Designing a small helical binder for an NlpC/P60 domain

A leucine on one of the target's helices lies where two helices of the starting binder meet it, with an arginine next door. The target is an NlpC/P60 domain-containing protein from Desulfovibrionaceae, and the binder is a 91-residue miniprotein.

Target sequence: MAAWYEQYVGKPWKGIPNPPDSYTCGELARAVLRDQCGIDAPEILADAFSLRSCINAMRNPGYYGLRPLAPTEQPQQFDVVFLLRTTMQDHVGIAVDSLDGLMIMHCQQGPGVTMGSIAELHGLGFRHMLWHRHVALDRGTPCPR

Starting binder: MLREIRRTQREILEARRRGDYRRGFRLMSRLYDLVRRFSKESGVEIKNLDALKEDLKEAEEEVLEHGNDNLFIMGYVALARLVAIIERRRQ

In silico complex, binder last:
Amino acid sequence: MAAWYEQYVGKPWKGIPNPPDSYTCGELARAVLRDQCGIDAPEILADAFSLRSCINAMRNPGYYGLRPLAPTEQPQQFDVVFLLRTTMQDHVGIAVDSLDGLMIMHCQQGPGVTMGSIAELHGLGFRHMLWHRHVALDRGTPCPR
Amino acid sequence: MLREIRRTQREILEARRRGDYRRGFRLMSRLYDLVRRFSKESGVEIKNLDALKEDLKEAEEEVLEHGNDNLFIMGYVALARLVAIIERRRQ
Repeated sequence: MAAWYEQYVGKPWKGIPNPPDSYTCGELARAVLRDQCGIDAPEILADAFSLRSCINAMRNPGYYGLRPLAPTEQPQQFDVVFLLRTTMQDHVGIAVDSLDGLMIMHCQQGPGVTMGSIAELHGLGFRHMLWHRHVALDRGTPCPR
Repeated sequence: MLREIRRTQREILEARRRGDYRRGFRLMSRLYDLVRRFSKESGVEIKNLDALKEDLKEAEEEVLEHGNDNLFIMGYVALARLVAIIERRRQ
């Protein structure tokens, strides 16, 4: 039986995506939450990670559905991570439990959907990772293992 | 100018590492002032600096009340990106 995330890996990036055939980084995360968890998250845009957007999300978590992880929490499968670089556009990924440990699945223009470890993404220049969990996952929404 | 900016950036991240968000936001206020001066002296116009100042004040309130590290780093990154933009465009 193939792992659930294999259906996404290798799909192309397109600026106007058409899931399940193509994605942006935000639409990949949205598609995974919808497909695997039954969670209907609002549109997740990379440029939606502005300081203003983060303030709004914290003050109205039902609006976005994503809450920041507490300092004592560890990332887990289906957590959404905002990947920040100083000189490049913001990026978003989603956590995956793989045989090699926790990985981040994300969709980039060029390579399309790939998976990388936290260390690998740090090496690509994503020095700041802002972890979030959808509030429905706190309520025990069933998702695949 | 850049030397002071770089030092302030390092101090902000050190304050974050120590969990000293109050000091971190004082340093972000200093960095904001340095960015505004750098923009003016470099002839590089940055839109929405006043809005960013208000967003930083709002972020400070939320972080000091709730300890939201993500919001702290978003404030820092917003400022660090402006430094990079001004550096790139000042030629």

All structures here are computed, and the effect of each substitution is inferred from a prediction, without any measurement.

That leucine is L51. With the target's C54, I55 and L130, it forms a nonpolar patch under the binder's fourth helix, which also reaches the target's H128 and D90. Acidic residues on the binder's third helix face the target's R52 and R59. Each candidate is built on the running best, initially the starting binder, and substitutions always refer to the binder.

The N70F, I73V, V77M variant is predicted to bind the target far worse. All three positions lie on the fourth helix, where N70 hydrogen-bonds to the backbone of the target's W131 and the trio covers its H128 and L130. Phenylalanine cannot make that bond, valine is shorter than isoleucine, and methionine needs more length than valine. The candidate has no reliable placement on the target, and the three effects cannot be separated.

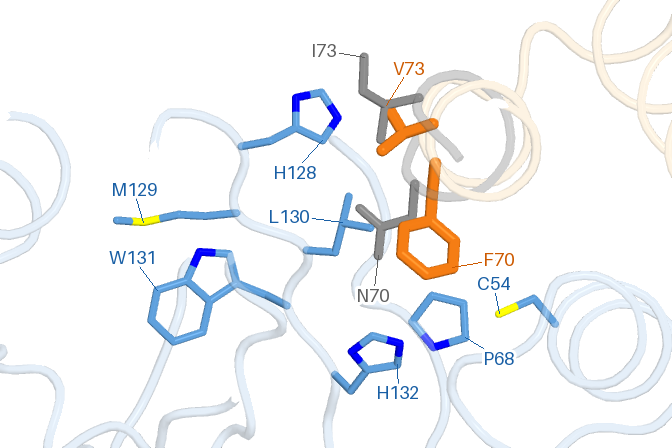
N70F and I73V near the target's H128, L130 and W131, with old side chains gray, new ones orange and target residues blue. These views use one predicted model apiece and draw its polar contacts as dashes; only those that persist from model to model count as bonds in the text.

Once E61N and Y76M are introduced, the modelled interaction persists essentially unaltered. The binder's E61 only grazes the target's R59, and asparagine there makes no lasting contact. Tyrosine and methionine at 76 both just brush the target's H128. These seem to be tolerant edge positions, and the running best stands.

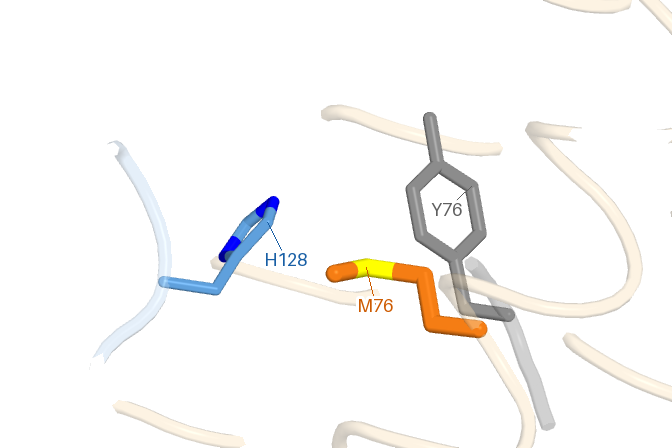
Y76M beside the target's H128.

The A59Y, I73L variant's predicted affinity probably stays level with the running best. Leucine at 73 keeps the target's H128 and L130 and adds its L84, while tyrosine at 59 trades faint contact with the target's L51 and I55 for faint contact with its R59. The binder shifts: N70 finds hydrogen bonds to the target's M58 backbone and H132, but D55 and L56 leave the target's L51, and the D55 salt bridge to R52 breaks. Gains and losses apparently cancel, and neither substitution is kept.

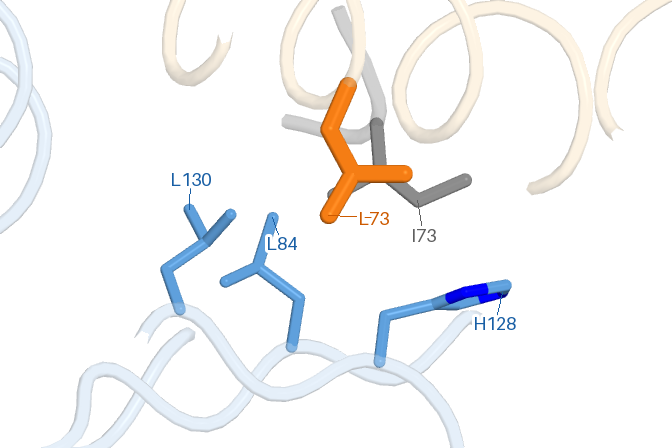
I73L with the target's L84, H128 and L130.

The I73V, M74E variant is expected to bind worse. The binder's M74 lies in the middle of the nonpolar patch, touching the target's F49, S50, L51, C54 and L130. No dependable pose emerges for the candidate. Burying a carboxylate there would plausibly be costly, although the shorter side chain at 73 may contribute.

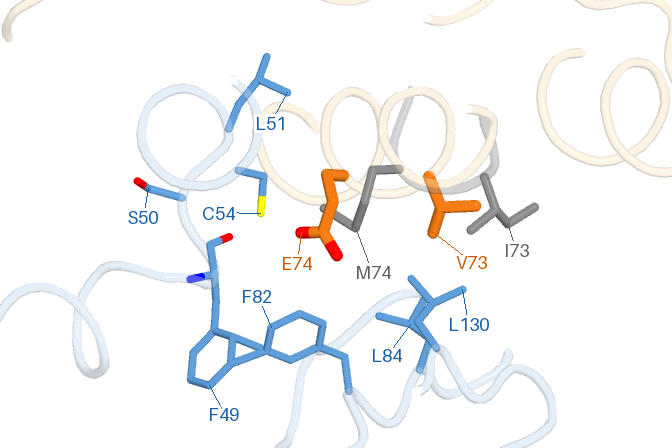
M74E and I73V with the target's F49, L51, C54 and L130.

With M74Y and V77E in place, the modelled interaction weakens sharply, and the binder's position becomes uncertain. A rigid tyrosine ring may not fit where flexible methionine does. Glutamate, meanwhile, puts a charge where the binder's V77 rests against the target's H128. Either could account for the loss.

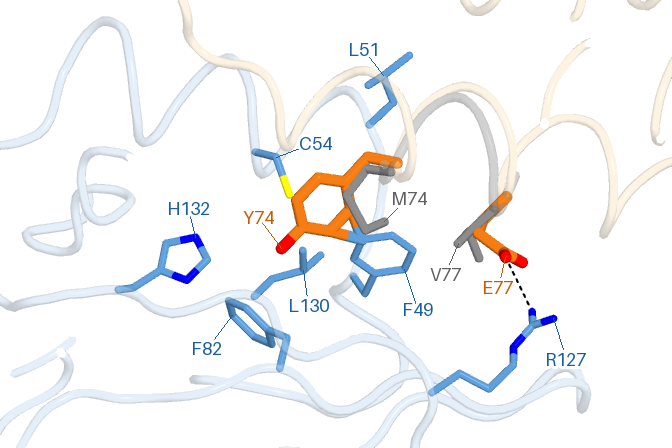
M74Y and V77E with the target's F49, L51, C54 and L130.

The I73Y, M74S variant's predicted affinity probably sinks below the running best. Serine offers little nonpolar surface to the patch that methionine covers, and tyrosine is much bulkier than the isoleucine lying against the target's H128 and L130. Without a trustworthy pose, both remain possible explanations.

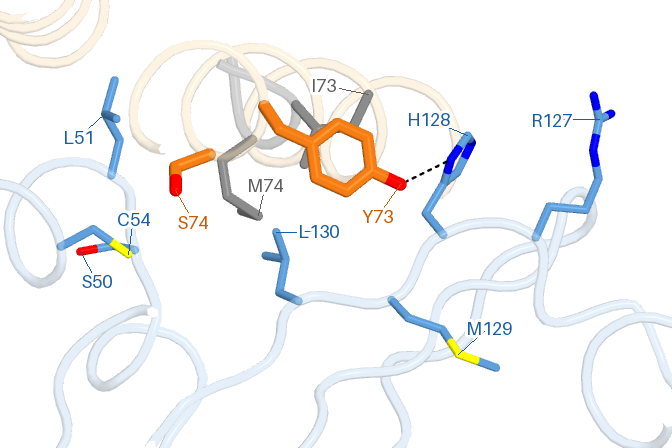
M74S and I73Y with the target's L51, C54, H128 and L130.

The M74V, A84E variant is predicted to bind better, and it becomes the running best. Valine at 74 touches only the target's L51 and C54, while glutamate at 84, like the alanine before it, merely skims the loop around the target's T86. Elsewhere, the binder's V77 moves from the target's H128 to its L84, A80 meets T86 on the target, and N70 loses its backbone hydrogen bond. A compact nonpolar side chain at 74 may let the helix settle toward that loop, which would fit the poorer results with charged, polar and aromatic residues. A contribution from A84E cannot be excluded.

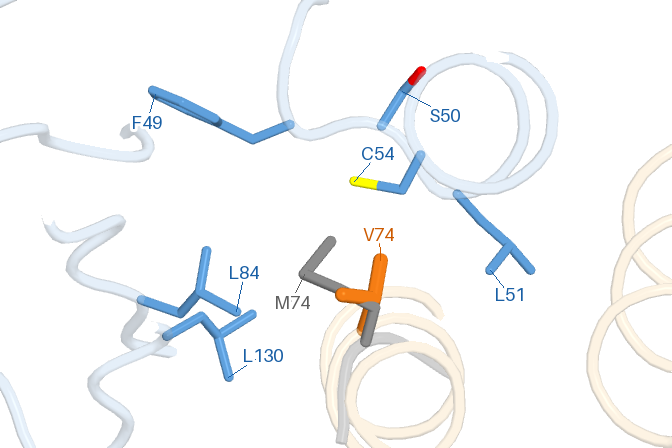
M74V with the target's F49, L51, C54, L84 and L130.

Once I73M and V77N are introduced, the computed interaction weakens greatly, leaving no convincing pose. The binder's V77 now leans on the target's L84, and the polar amide of asparagine is a poor partner for leucine. Methionine keeps position 73 nonpolar but lacks the branched shape of isoleucine and leucine, which may also matter.

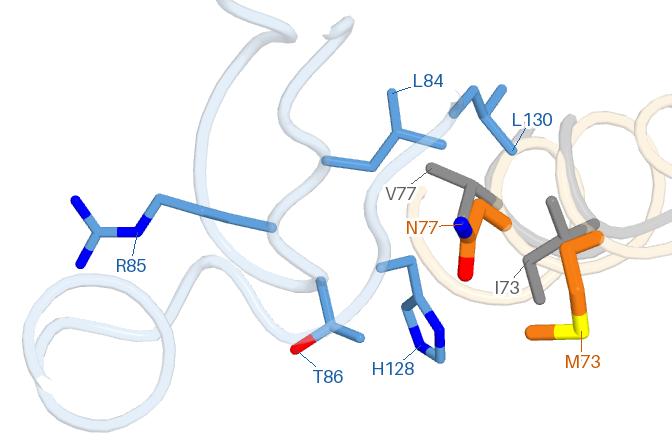
V77N and I73M with the target's L84, T86, H128 and L130.

The L56A, E58W, I73D variant's predicted affinity probably falls far below the running best. The binder's L56 touches the target's L51, E58 forms salt bridges with its R52 and R59, and I73 covers its H128 and L130. The substitutions shrink the first, neutralize the second and charge the third. The candidate cannot be placed reliably, and any of them might be responsible.

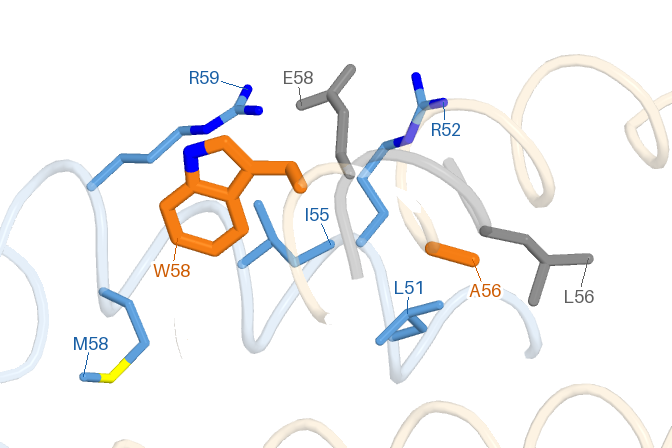
E58W and L56A with the target's L51, R52 and R59.

The D55R, L56F variant is expected to bind far worse, and its pose is uncertain too. On the third helix, D55 pairs with the target's R52, so arginine would set one positive charge against another. Phenylalanine may also crowd the target's L51, which leucine contacts in the running best.

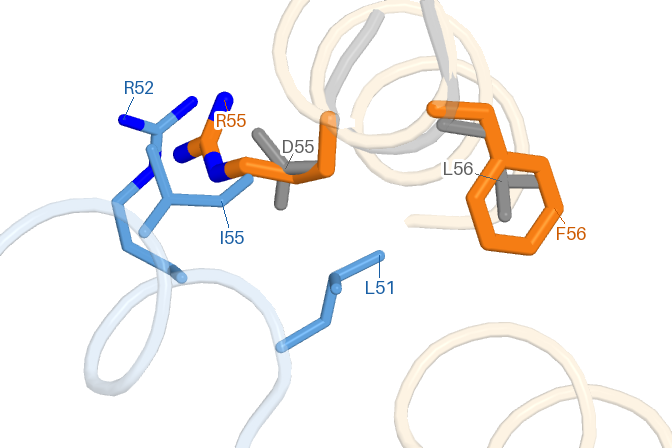
D55R and L56F, with the variant laid onto the earlier design's pose, near the target's L51, R52 and I55.

When D69E and R81K are introduced, the modelled interaction strengthens, and both are carried forward. Neither acid at 69 has a lasting contact with the target. Lysine at 81 keeps the salt bridge to the target's D90 and lies against its T86, giving up arginine's hydrogen bonds to the backbone of the target's R85 and M88. The binder's E58 also loses some packing with the target's R59. The slimmer cation may suit this loop, but the contacts do not clearly explain the gain.

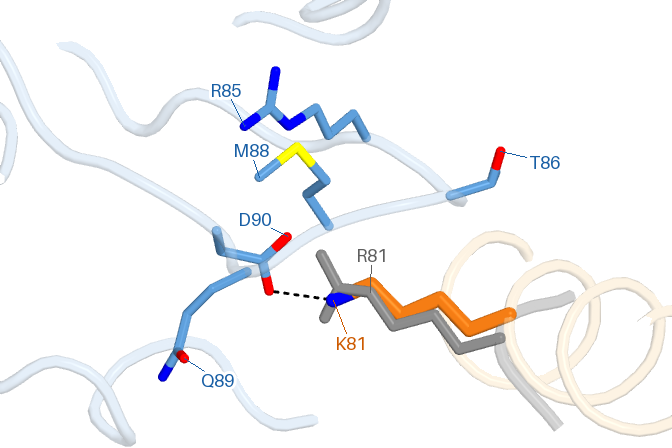
R81K with the target's R85, T86, M88 and D90.

The D55L, K81E variant's predicted affinity probably drops far beneath the running best. Leucine at 55 cannot pair with the target's R52, and glutamate at 81 would face a like charge in its D90. No credible pose results, plausibly because salt bridges go missing on both helices at once.

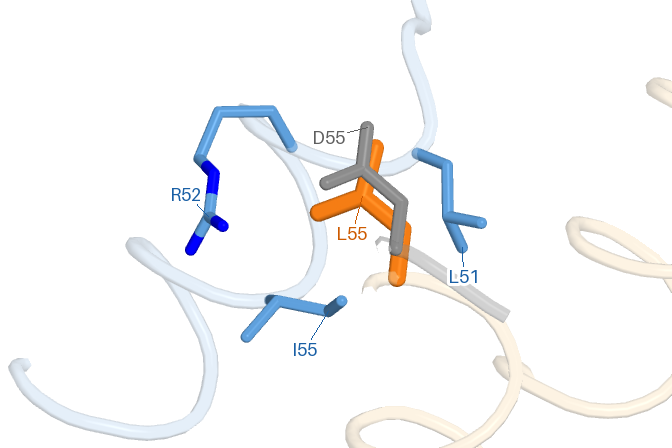
D55L near the target's L51, R52 and I55.

The L56M, K81S variant is predicted to bind far worse. Methionine at 56 still touches the target's L51. Serine at 81 contacts the target's T87 and M88 but has no salt bridge to D90, and both it and the binder's A80 lose hold of the target's T86. This points to the positive charge at 81, shared by arginine and lysine, although L56M is not tested alone.

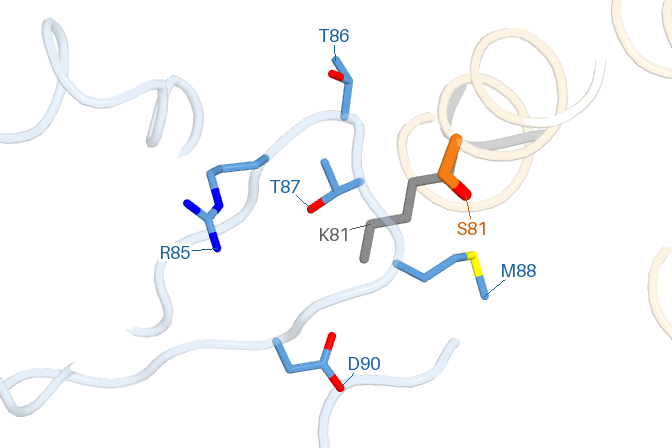
K81S with the target's T86, T87, M88 and D90.

Once E58A, A59V and I73M are introduced, the computed interaction weakens steeply, with no reliable placement. Alanine at 58 removes the acid that bridges the target's R52 and R59, while valine enlarges a residue that only brushes its L51 and I55. The lost charge is a likely cause, but I73M appears in an earlier poor candidate too and could share the blame.

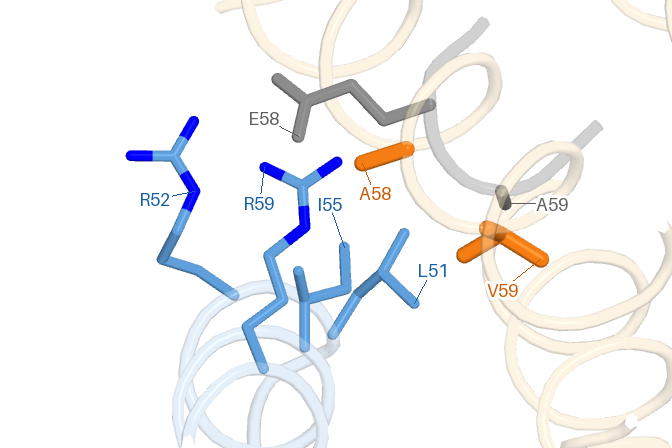
E58A and A59V with the target's L51, R52, I55 and R59.

The N68L, I73N variant's predicted affinity probably lies far below the running best. The binder's N68, in the loop before the fourth helix, touches the target's M58. Leucine might suit that neighbor yet disturb the turn, and asparagine at 73 brings a polar group to the target's L130. The pose is too uncertain to distinguish these possibilities.

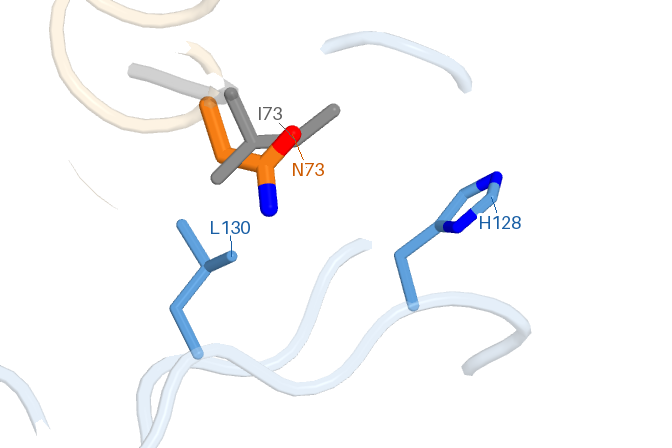
I73N with the target's H128 and L130.

The R17E, N70P, G75A variant is predicted to bind better, and it becomes the running best. Proline at 70 keeps contact with the target's L130 and adds its M58. It sits in the first turn of the fourth helix, where proline is readily accommodated. Alanine at 75 rests against the target's L51, which glycine hardly reaches, and alanine generally stabilizes helices. Position 17, on the first helix, makes no lasting contact either way. The binder's V74 also gains the target's L84, and its E84 gains the target's T87. Closer packing is a plausible reason, though no single substitution can be credited.

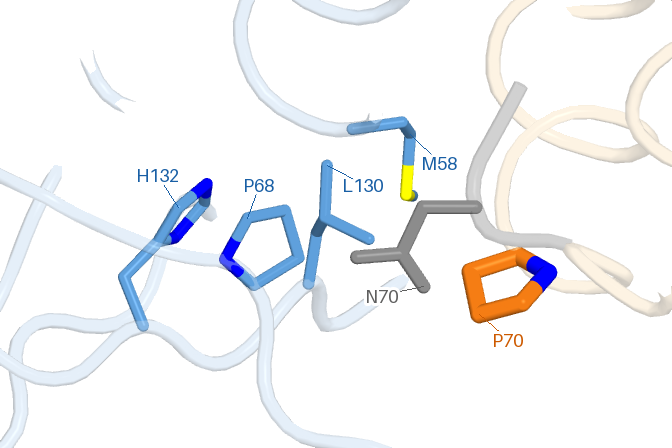
N70P with the target's M58, P68, L130 and H132.

This last candidate is the best overall, with a confidently modelled interface and much stronger predicted binding than the starting binder. It carries R17E, D69E, N70P, M74V, G75A, R81K and A84E.

Final binder: MLREIRRTQREILEARERGDYRRGFRLMSRLYDLVRRFSKESGVEIKNLDALKEDLKEAEEEVLEHGNEPLFIVAYVALAKLVEIIERRRQ

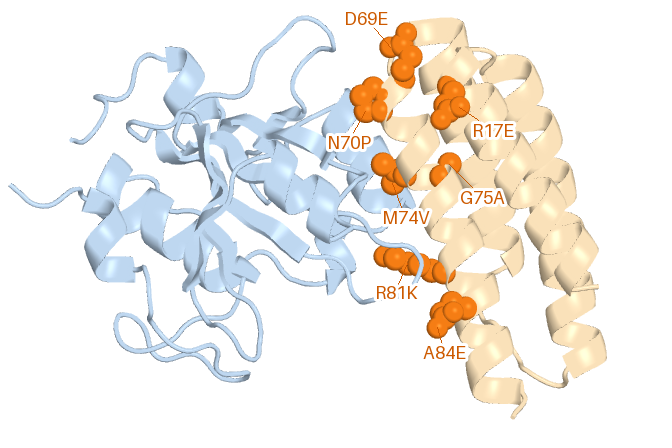
The final complex, with the target pale blue, the binder pale orange and side chains that differ from the start as orange spheres.

For this target, the predictions favor a close-fitting nonpolar helix face flanked by complementary charges. On the binder, P70, L71, V74 and A75 cover the patch formed by the target's L51, C54, I55, M58 and L130. Position 73 appears to need isoleucine, or perhaps leucine, against the target's H128, and position 77 does best with valine beside the target's L84. The binder's acids at 55, 58 and 62 pair with the target's R52 and R59, and a cation at 81, lysine in the best design, pairs with its D90.

The predictions disfavor candidates that remove or reverse the charges at 55, 58 or 81, put polar or charged groups at 73, 74 or 77, or place aromatic rings at 70, 73 or 74. Edge positions 61 and 76 appear more forgiving. Because every candidate combines substitutions, these preferences are inferences from the overall pattern.